# Shaping a minibinder against a Roadblock/LAMTOR2 domain

The target is a Roadblock/LAMTOR2 domain-containing protein from Plasmodiophoridae, and the binder is an 88-residue miniprotein.

Target sequence: MWCCRRPAGLSAQVSRQIQAKLREIETVFPRTVVSCIVTQTGELIAQQVKPDQERVDDLVLPIAQLKRAAEQFGSTLNQSSCPVVHLRGNRVMFSCYELGDHLLAFYTDMSGVDLMTYDTADADSRMGFIIADLRLLFQNLSI

Starting design: MASISIIVKKSEEEVLRVLIEVLFQIGRESKEPNDGGWKLDIIMEPISDDPDDETVRLSINIEPKNEEATEKVLEKLKRKLERKFGVS

Structure prediction before any mutation:
Amino acid sequence: MWCCRRPAGLSAQVSRQIQAKLREIETVFPRTVVSCIVTQTGELIAQQVKPDQERVDDLVLPIAQLKRAAEQFGSTLNQSSCPVVHLRGNRVMFSCYELGDHLLAFYTDMSGVDLMTYDTADADSRMGFIIADLRLLFQNLSI
Amino acid sequence: MASISIIVKKSEEEVLRVLIEVLFQIGRESKEPNDGGWKLDIIMEPISDDPDDETVRLSINIEPKNEEATEKVLEKLKRKLERKFGVS
């Protein structure tokens, strides 16, 4: 069973909808270990951690910082947004996607995959559907 | 594809920390973002099998909208990283 975290101010029902969408990330990146939604200032909004895995939320937050840095850096390329950052390590990949005013960050166990040649283009397109659904959930919360 | 690569004797955590710092530093020096999205792909490859040898190849890849401008900015990034890591 996933270890569910509910941010302050969210109903149990909305929190469950967010958690279900975070679990859908595994349809794109099959061995996702930790996923979280954070604000631009790094405040945790939602998190999913697999029950038999060590808590690694401190490992995911640096990728969110990296994405914010990449967006700032992008001004030097005359580009206004950086929808996604992928950081490929030895056996794991960290990913951070833009989610409206927030960030979706996660960590995937990529053991057995050649990370040097892994093509994320199809994965980025498939993540777009999950991101769209999450955006709608957060837009409804503003009401 | 525009890219840079450096090899540093630092842990992956330290490389990531310094990269974040330098990206912010360079970004704060610029003023006029343009419309359009871009993708940043970063590879941190440990290049030694020895667990006591913390040597990382850091590769940074960007699909350029303007190839010449992107190459210049990436070269600036590379030089700043080399100074931070003490690489000549």

The binder's first helix lies along the target helix carrying Leu66, Ala69 and Phe73. A binder loop then follows the target's loop around Asn78 to Cys82, placing the binder's Trp38 against the end of that target helix. Next, the binder's second strand pairs with the target's strand at His86 and Arg88, while its second helix covers the target's Phe73, Thr76 and Leu77.

All structures and changes in binding described here are predictions, not measurements. Each mutant is made from the best design so far and compared with it.

## I20L

With I20L, the modelled interface deteriorates. Ile20, in the binder's first helix, packs against the target's Gln65 and Leu66; leucine keeps only Leu66, and the binder's Leu16 loses touch with that residue. The two side chains are isomers, so shape rather than hydrophobicity is the probable cause. The mutation is dropped.

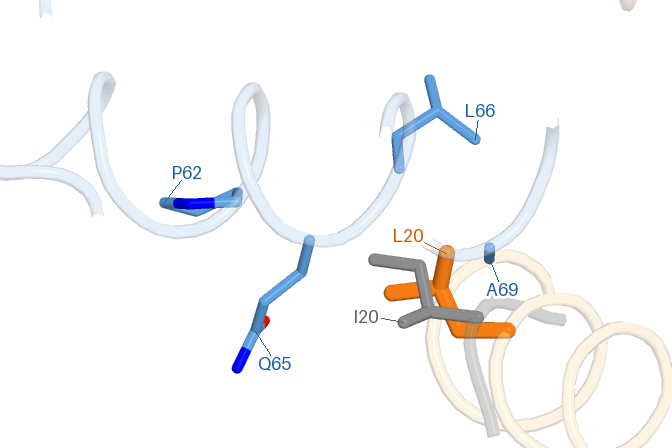
I20L near the target's Pro62, Gln65, Leu66 and Ala69, with the old side chain gray, the new one orange and target residues blue. Only one of the repeated predictions is pictured each time, with dashes for its possible hydrogen bonds; the text follows the consensus of the predictions, so the two can differ.

## G27R/G36A

G27R/G36A is less likely to bind, by the model, and is discarded. Arg27, in the first helix, hydrogen-bonds to the target's Gln72 and Ser75, where glycine bonded only to Ser75. In the loop, however, Ala36 loses glycine's backbone hydrogen bonds to the target's Ser80 and Ser81. That turn may need glycine's flexibility, though neither mutation is tested alone.

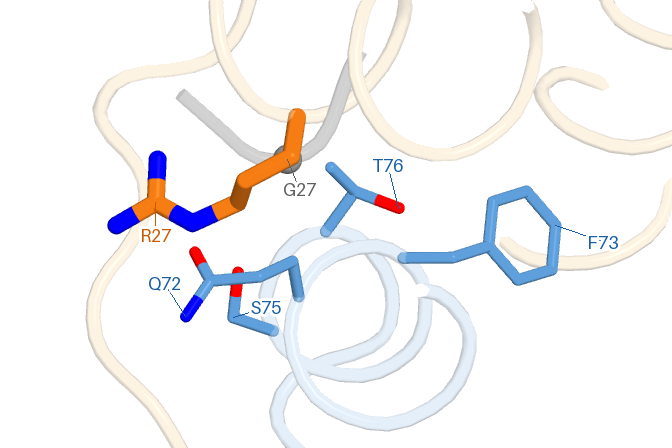
G27R with the target's Gln72, Phe73, Ser75 and Thr76.

## D41E/I43S

D41E/I43S leaves the modelled interface about the same. On the binder's second strand, the longer Glu41 preserves the salt bridge to the target's Arg88 and also reaches His86 and Thr120. Ser43 still touches Arg88 but gives up isoleucine's contact with the target's Met116. Gains and losses may cancel, and the pair is not kept.

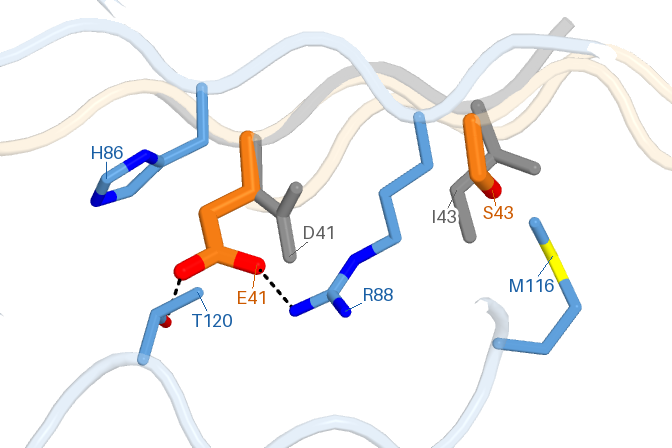
D41E/I43S with the target's His86, Arg88, Met116 and Thr120.

## E45K

The charge reversal E45K makes no appreciable difference to predicted binding. Either side chain at this strand position rests on the target's Met116, suggesting that the contact depends on the carbon stem rather than the charged tip. Glu45 stays.

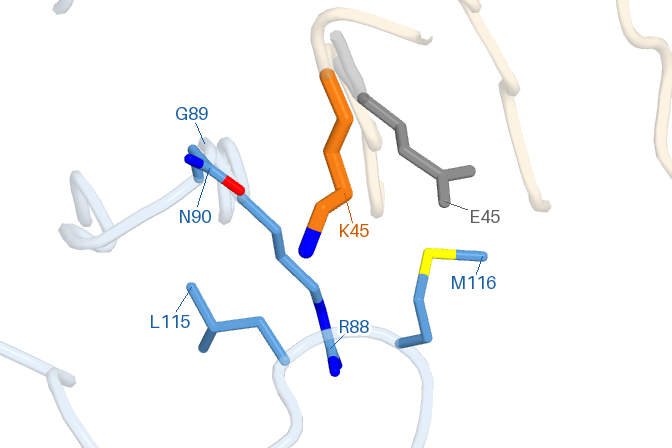
E45K beside the target's Arg88, Asn90 and Met116.

## D35V/L40S

The modelled interface deteriorates under D35V/L40S, so neither mutation is retained. Val35 gives the binder's loop packing and a backbone hydrogen bond with the target's Leu77, which aspartate lacked. Ser40 keeps the strand's backbone bond to the target's His86 but loses leucine's packing on Val85. Removing that hydrophobic contact is a plausible cost, although the two effects cannot be separated.

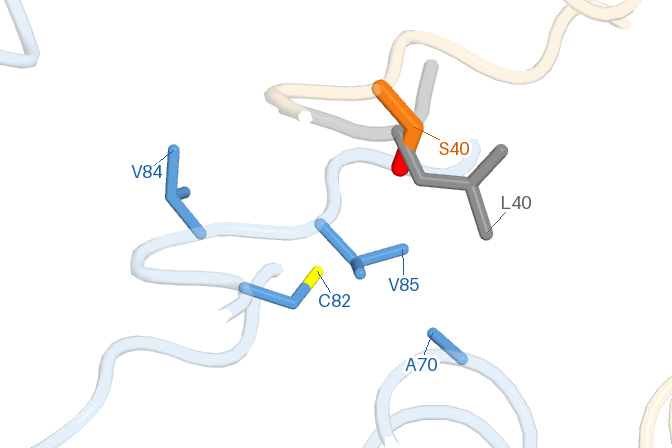
L40S with the target's Ala70, Cys82, Val84 and Val85.

## I43A

By the model, I43A is about as likely to bind as its parent. Even alanine touches the target's Arg88 and Met116. Together with the earlier serine, this suggests that bulk matters little at this strand position. The starting design remains the best so far.

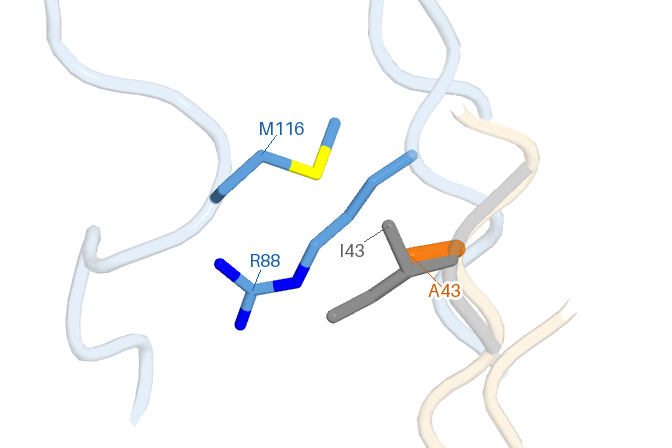
I43A beside the target's Arg88 and Met116.

## W38Y

W38Y improves the modelled interface greatly and becomes the best design so far. Tryptophan in the binder's loop packs among the target's Ala70, Phe73, Gly74, Leu77, Gln79 and Cys82. Tyrosine keeps all of these but Phe73 and trades a side-chain hydrogen bond to the Ser81 backbone for one to the Ala70 backbone. Its own backbone still pairs with Ser81. The slimmer ring probably fits this pocket better, with its hydroxyl anchoring it to the target helix.

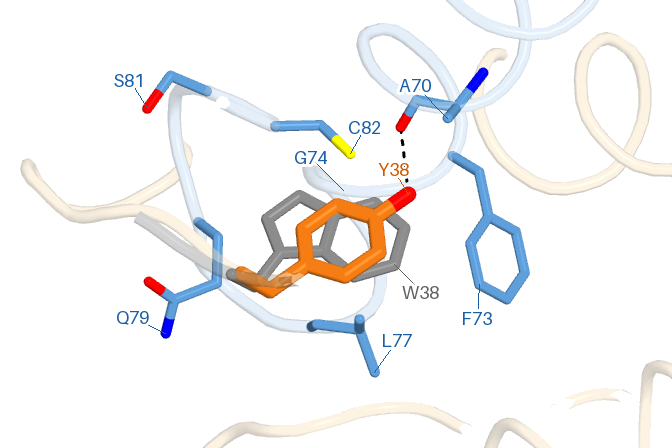
W38Y among the target's Ala70, Phe73, Gly74, Leu77, Gln79, Ser81 and Cys82.

## G37H

Adding G37H has no clear effect on the modelled interface. This loop position keeps its backbone hydrogen bond to the target's Gln79, and histidine adds packing on Ser81 and Pro83. There seems to be room for a side chain but little reward, and Gly37 remains.

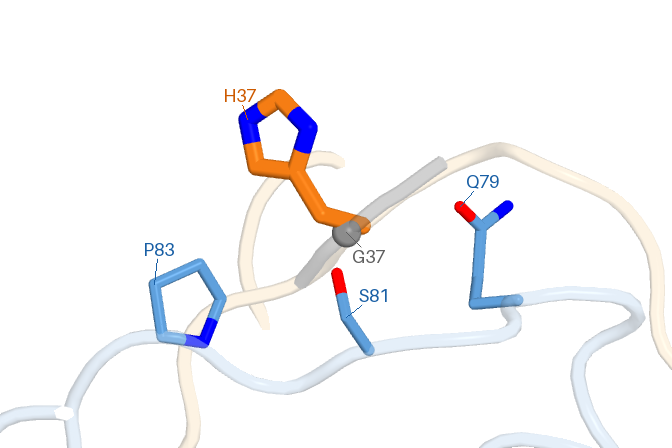
G37H with the target's Gln79, Ser81 and Pro83.

## L23M/N34E

L23M/N34E is more likely to bind, by the model, and both mutations join W38Y. In the first helix, Met23 retains leucine's contacts with the target's Ala69 and Phe73 and extends to Ala70. In the loop, Asn34 held the target's Asn78 through packing and backbone pairing; Glu34 bonds to it through its side chain and forms backbone bonds with Ser80. Closer nonpolar packing, the extra polar links or both could account for the gain.

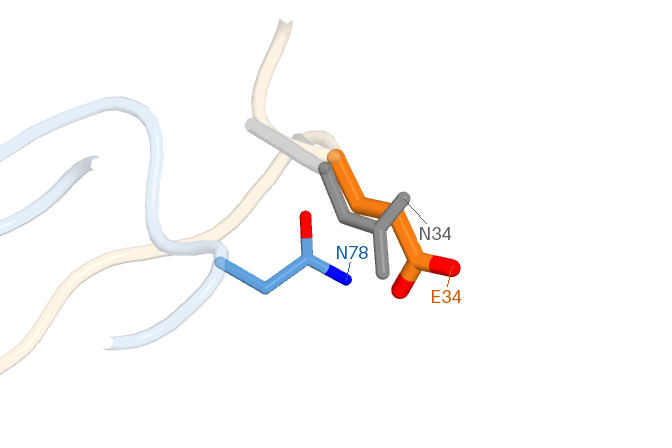
N34E beside the target's Asn78.

## K65D

Predicted binding holds roughly steady with K65D. Lys65, in a binder loop, only grazes the target's Gln79, and aspartate makes no lasting contact at all. The position appears peripheral, and the mutation is left behind.

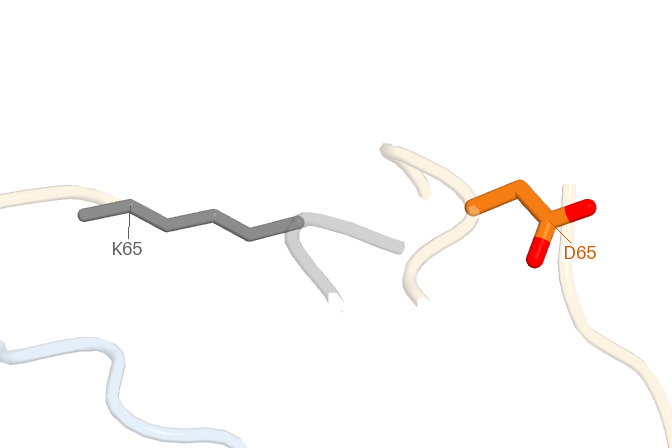
K65D, with the old binder laid onto the new pose and no target residue close enough to draw.

## I26M

The modelled interface improves with I26M, which is carried forward. Isoleucine in the first helix touches the target's Phe73 and Thr76, whereas methionine touches only Phe73, so the contacts alone do not explain the gain. A flexible, unbranched side chain may settle more comfortably against the aromatic ring.

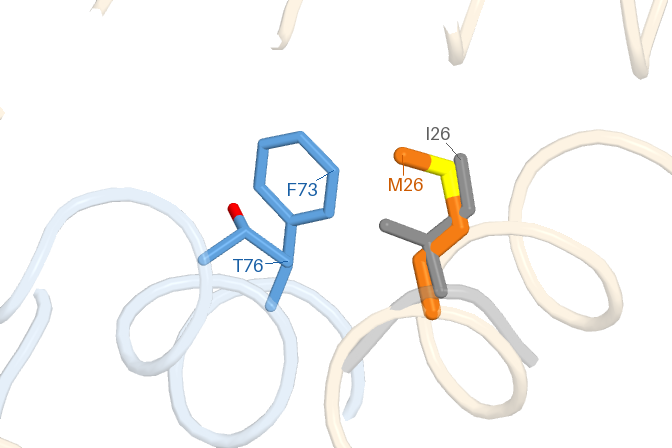
I26M with the target's Phe73 and Thr76.

## Y38K

Y38K makes the binder far less likely to bind, by the model, and Tyr38 stays. Lysine loses the ring's packing and the hydrogen bonds to the target's Ala70 and Ser81, merely brushing Gln79, Pro83 and Val84. The binder's first helix also loses contacts with the target's Gln72. A pocket that accepts tryptophan and prefers tyrosine is probably a poor home for a flexible, charged chain.

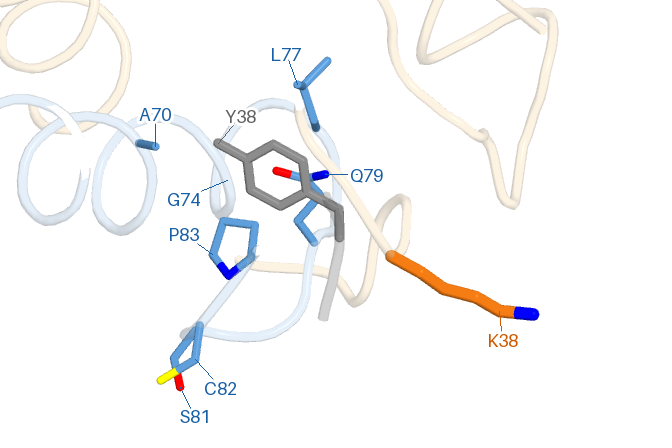
Y38K with the target's Ala70, Gly74, Leu77, Gln79, Ser81, Cys82 and Pro83.

## F24V

After F24V the modelled interface is essentially no better or worse. Phe24, in the first helix, spans the target's Arg68, Ala69 and Gln72, while valine reaches only Ala69. The contacts with the two polar residues apparently contribute little. The mutation is not adopted.

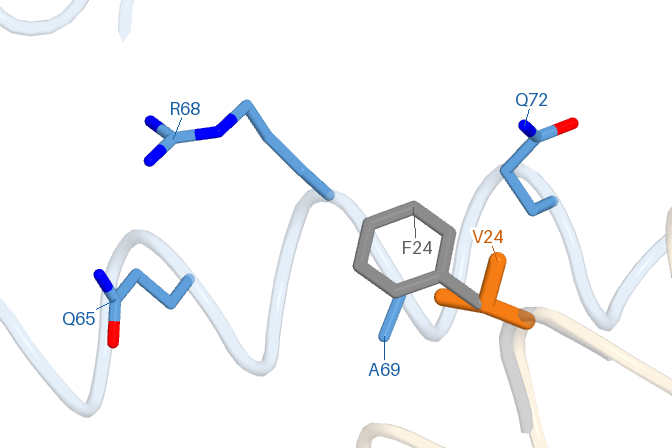
F24V near the target's Gln65, Arg68, Ala69 and Gln72.

## M44L/V73S

M44L/V73S is about as likely to bind as the best design so far, by the model, and does not replace it. On the strand, Leu44 reproduces methionine's packing on the target's Leu87 and its backbone bond to Arg88. In the second helix, Ser73 gives up valine's contacts with the target's Phe73 and Leu77 but hydrogen-bonds to Thr76, which may compensate.

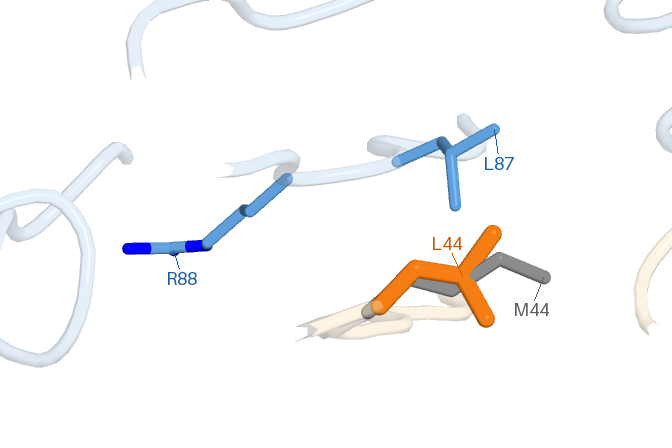
M44L beside the target's Leu87 and Arg88.

## I20W/K31Q

I20W/K31Q yields a modelled interface of similar quality and is set aside. Trp20 keeps the target's Gln65 and exchanges Leu66 for Ala69, while loop position 31 hardly meets the target's Ser75 with either side chain. Isoleucine and tryptophan both reach Gln65, which the less favorable leucine did not, so that contact may matter.

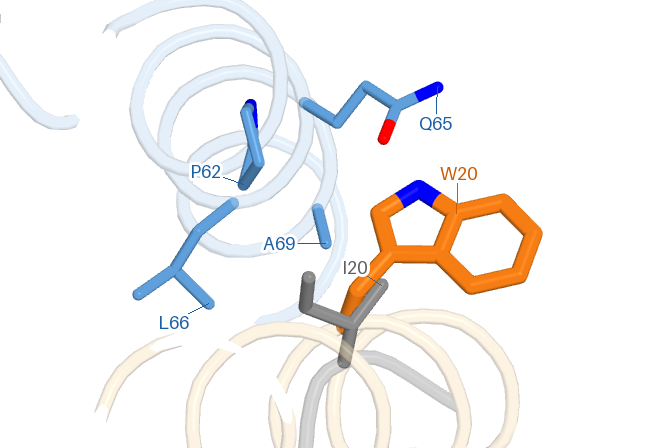
I20W with the target's Pro62, Gln65, Leu66 and Ala69.

## P33G

Little changes in predicted binding with P33G. Glycine loses most of proline's packing on the target's Ser75, Asn78, Gln79 and Ser80, but the binder's Glu34 gains backbone pairing with Asn78. A more flexible loop may recover what it gives up. Pro33 is retained.

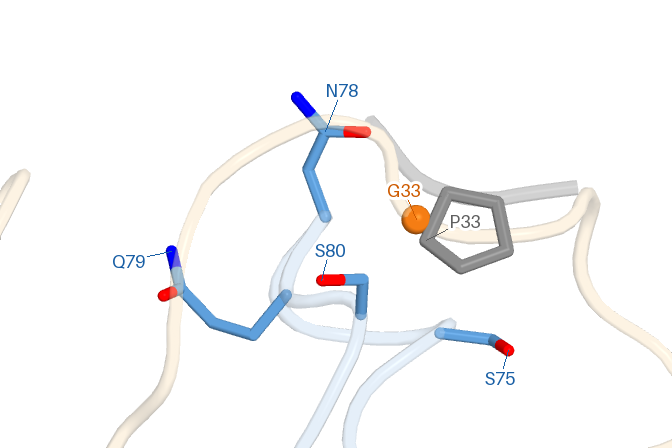
P33G with the target's Ser75, Asn78, Gln79 and Ser80.

## I42V/M44L

I42V/M44L neither improves nor worsens the modelled interface noticeably, and is not kept. The shorter Val42 loses the target's Leu66, but both strand positions still pack on Leu87, and their backbone bonds to His86 and Arg88 survive. Modest hydrophobic swaps seem acceptable while the strands remain paired.

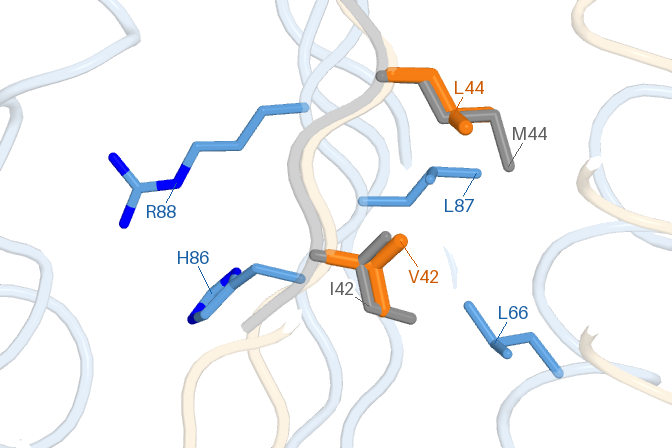
I42V/M44L with the target's Leu66, His86, Leu87 and Arg88.

## What this target wants from a binder

The best design overall is L23M/I26M/N34E/W38Y. Its interface is predicted with confidence, and by the model it is far more likely to bind than the starting design.

Final design: MASISIIVKKSEEEVLRVLIEVMFQMGRESKEPEDGGYKLDIIMEPISDDPDDETVRLSINIEPKNEEATEKVLEKLKRKLERKFGVS

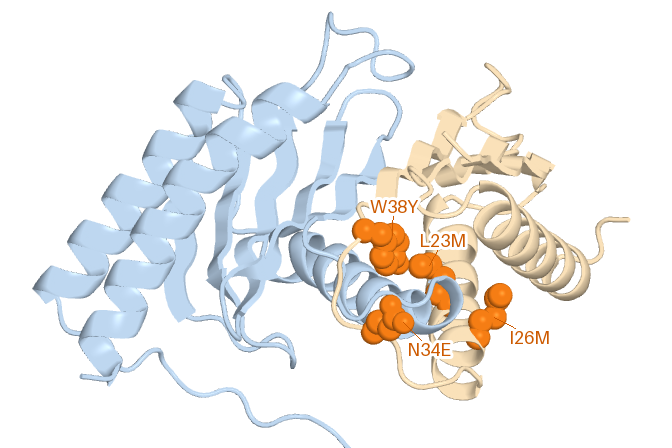
The final complex, with the target pale blue, the binder pale orange and side chains that differ from the start shown as orange spheres.

Above all, the predictions favor tyrosine at binder position 38, filling the pocket beside the target's Gly74, Leu77 and Cys82 and bonding to the Ala70 backbone. Along the first helix they favor nonpolar side chains: isoleucine over leucine at 20, and methionine at 26 against the target's Phe73. Met23 and Glu34 are favored as a pair, the first packing on the target helix and the second bonding to its loop.

Backbone pairing with the target's Ser80, Ser81, His86 and Arg88 ties down the binder's loop and strand, supported by hydrophobic residues at binder positions 40, 42 and 44 and an acid at 41 facing Arg88. Binder positions 24, 33, 37, 43, 45 and 65 tolerate the substitutions tried.

The predictions argue most strongly against lysine at 38. They also caution against replacing Gly36 or putting a small polar residue at 40, though each warning rests on a double mutant.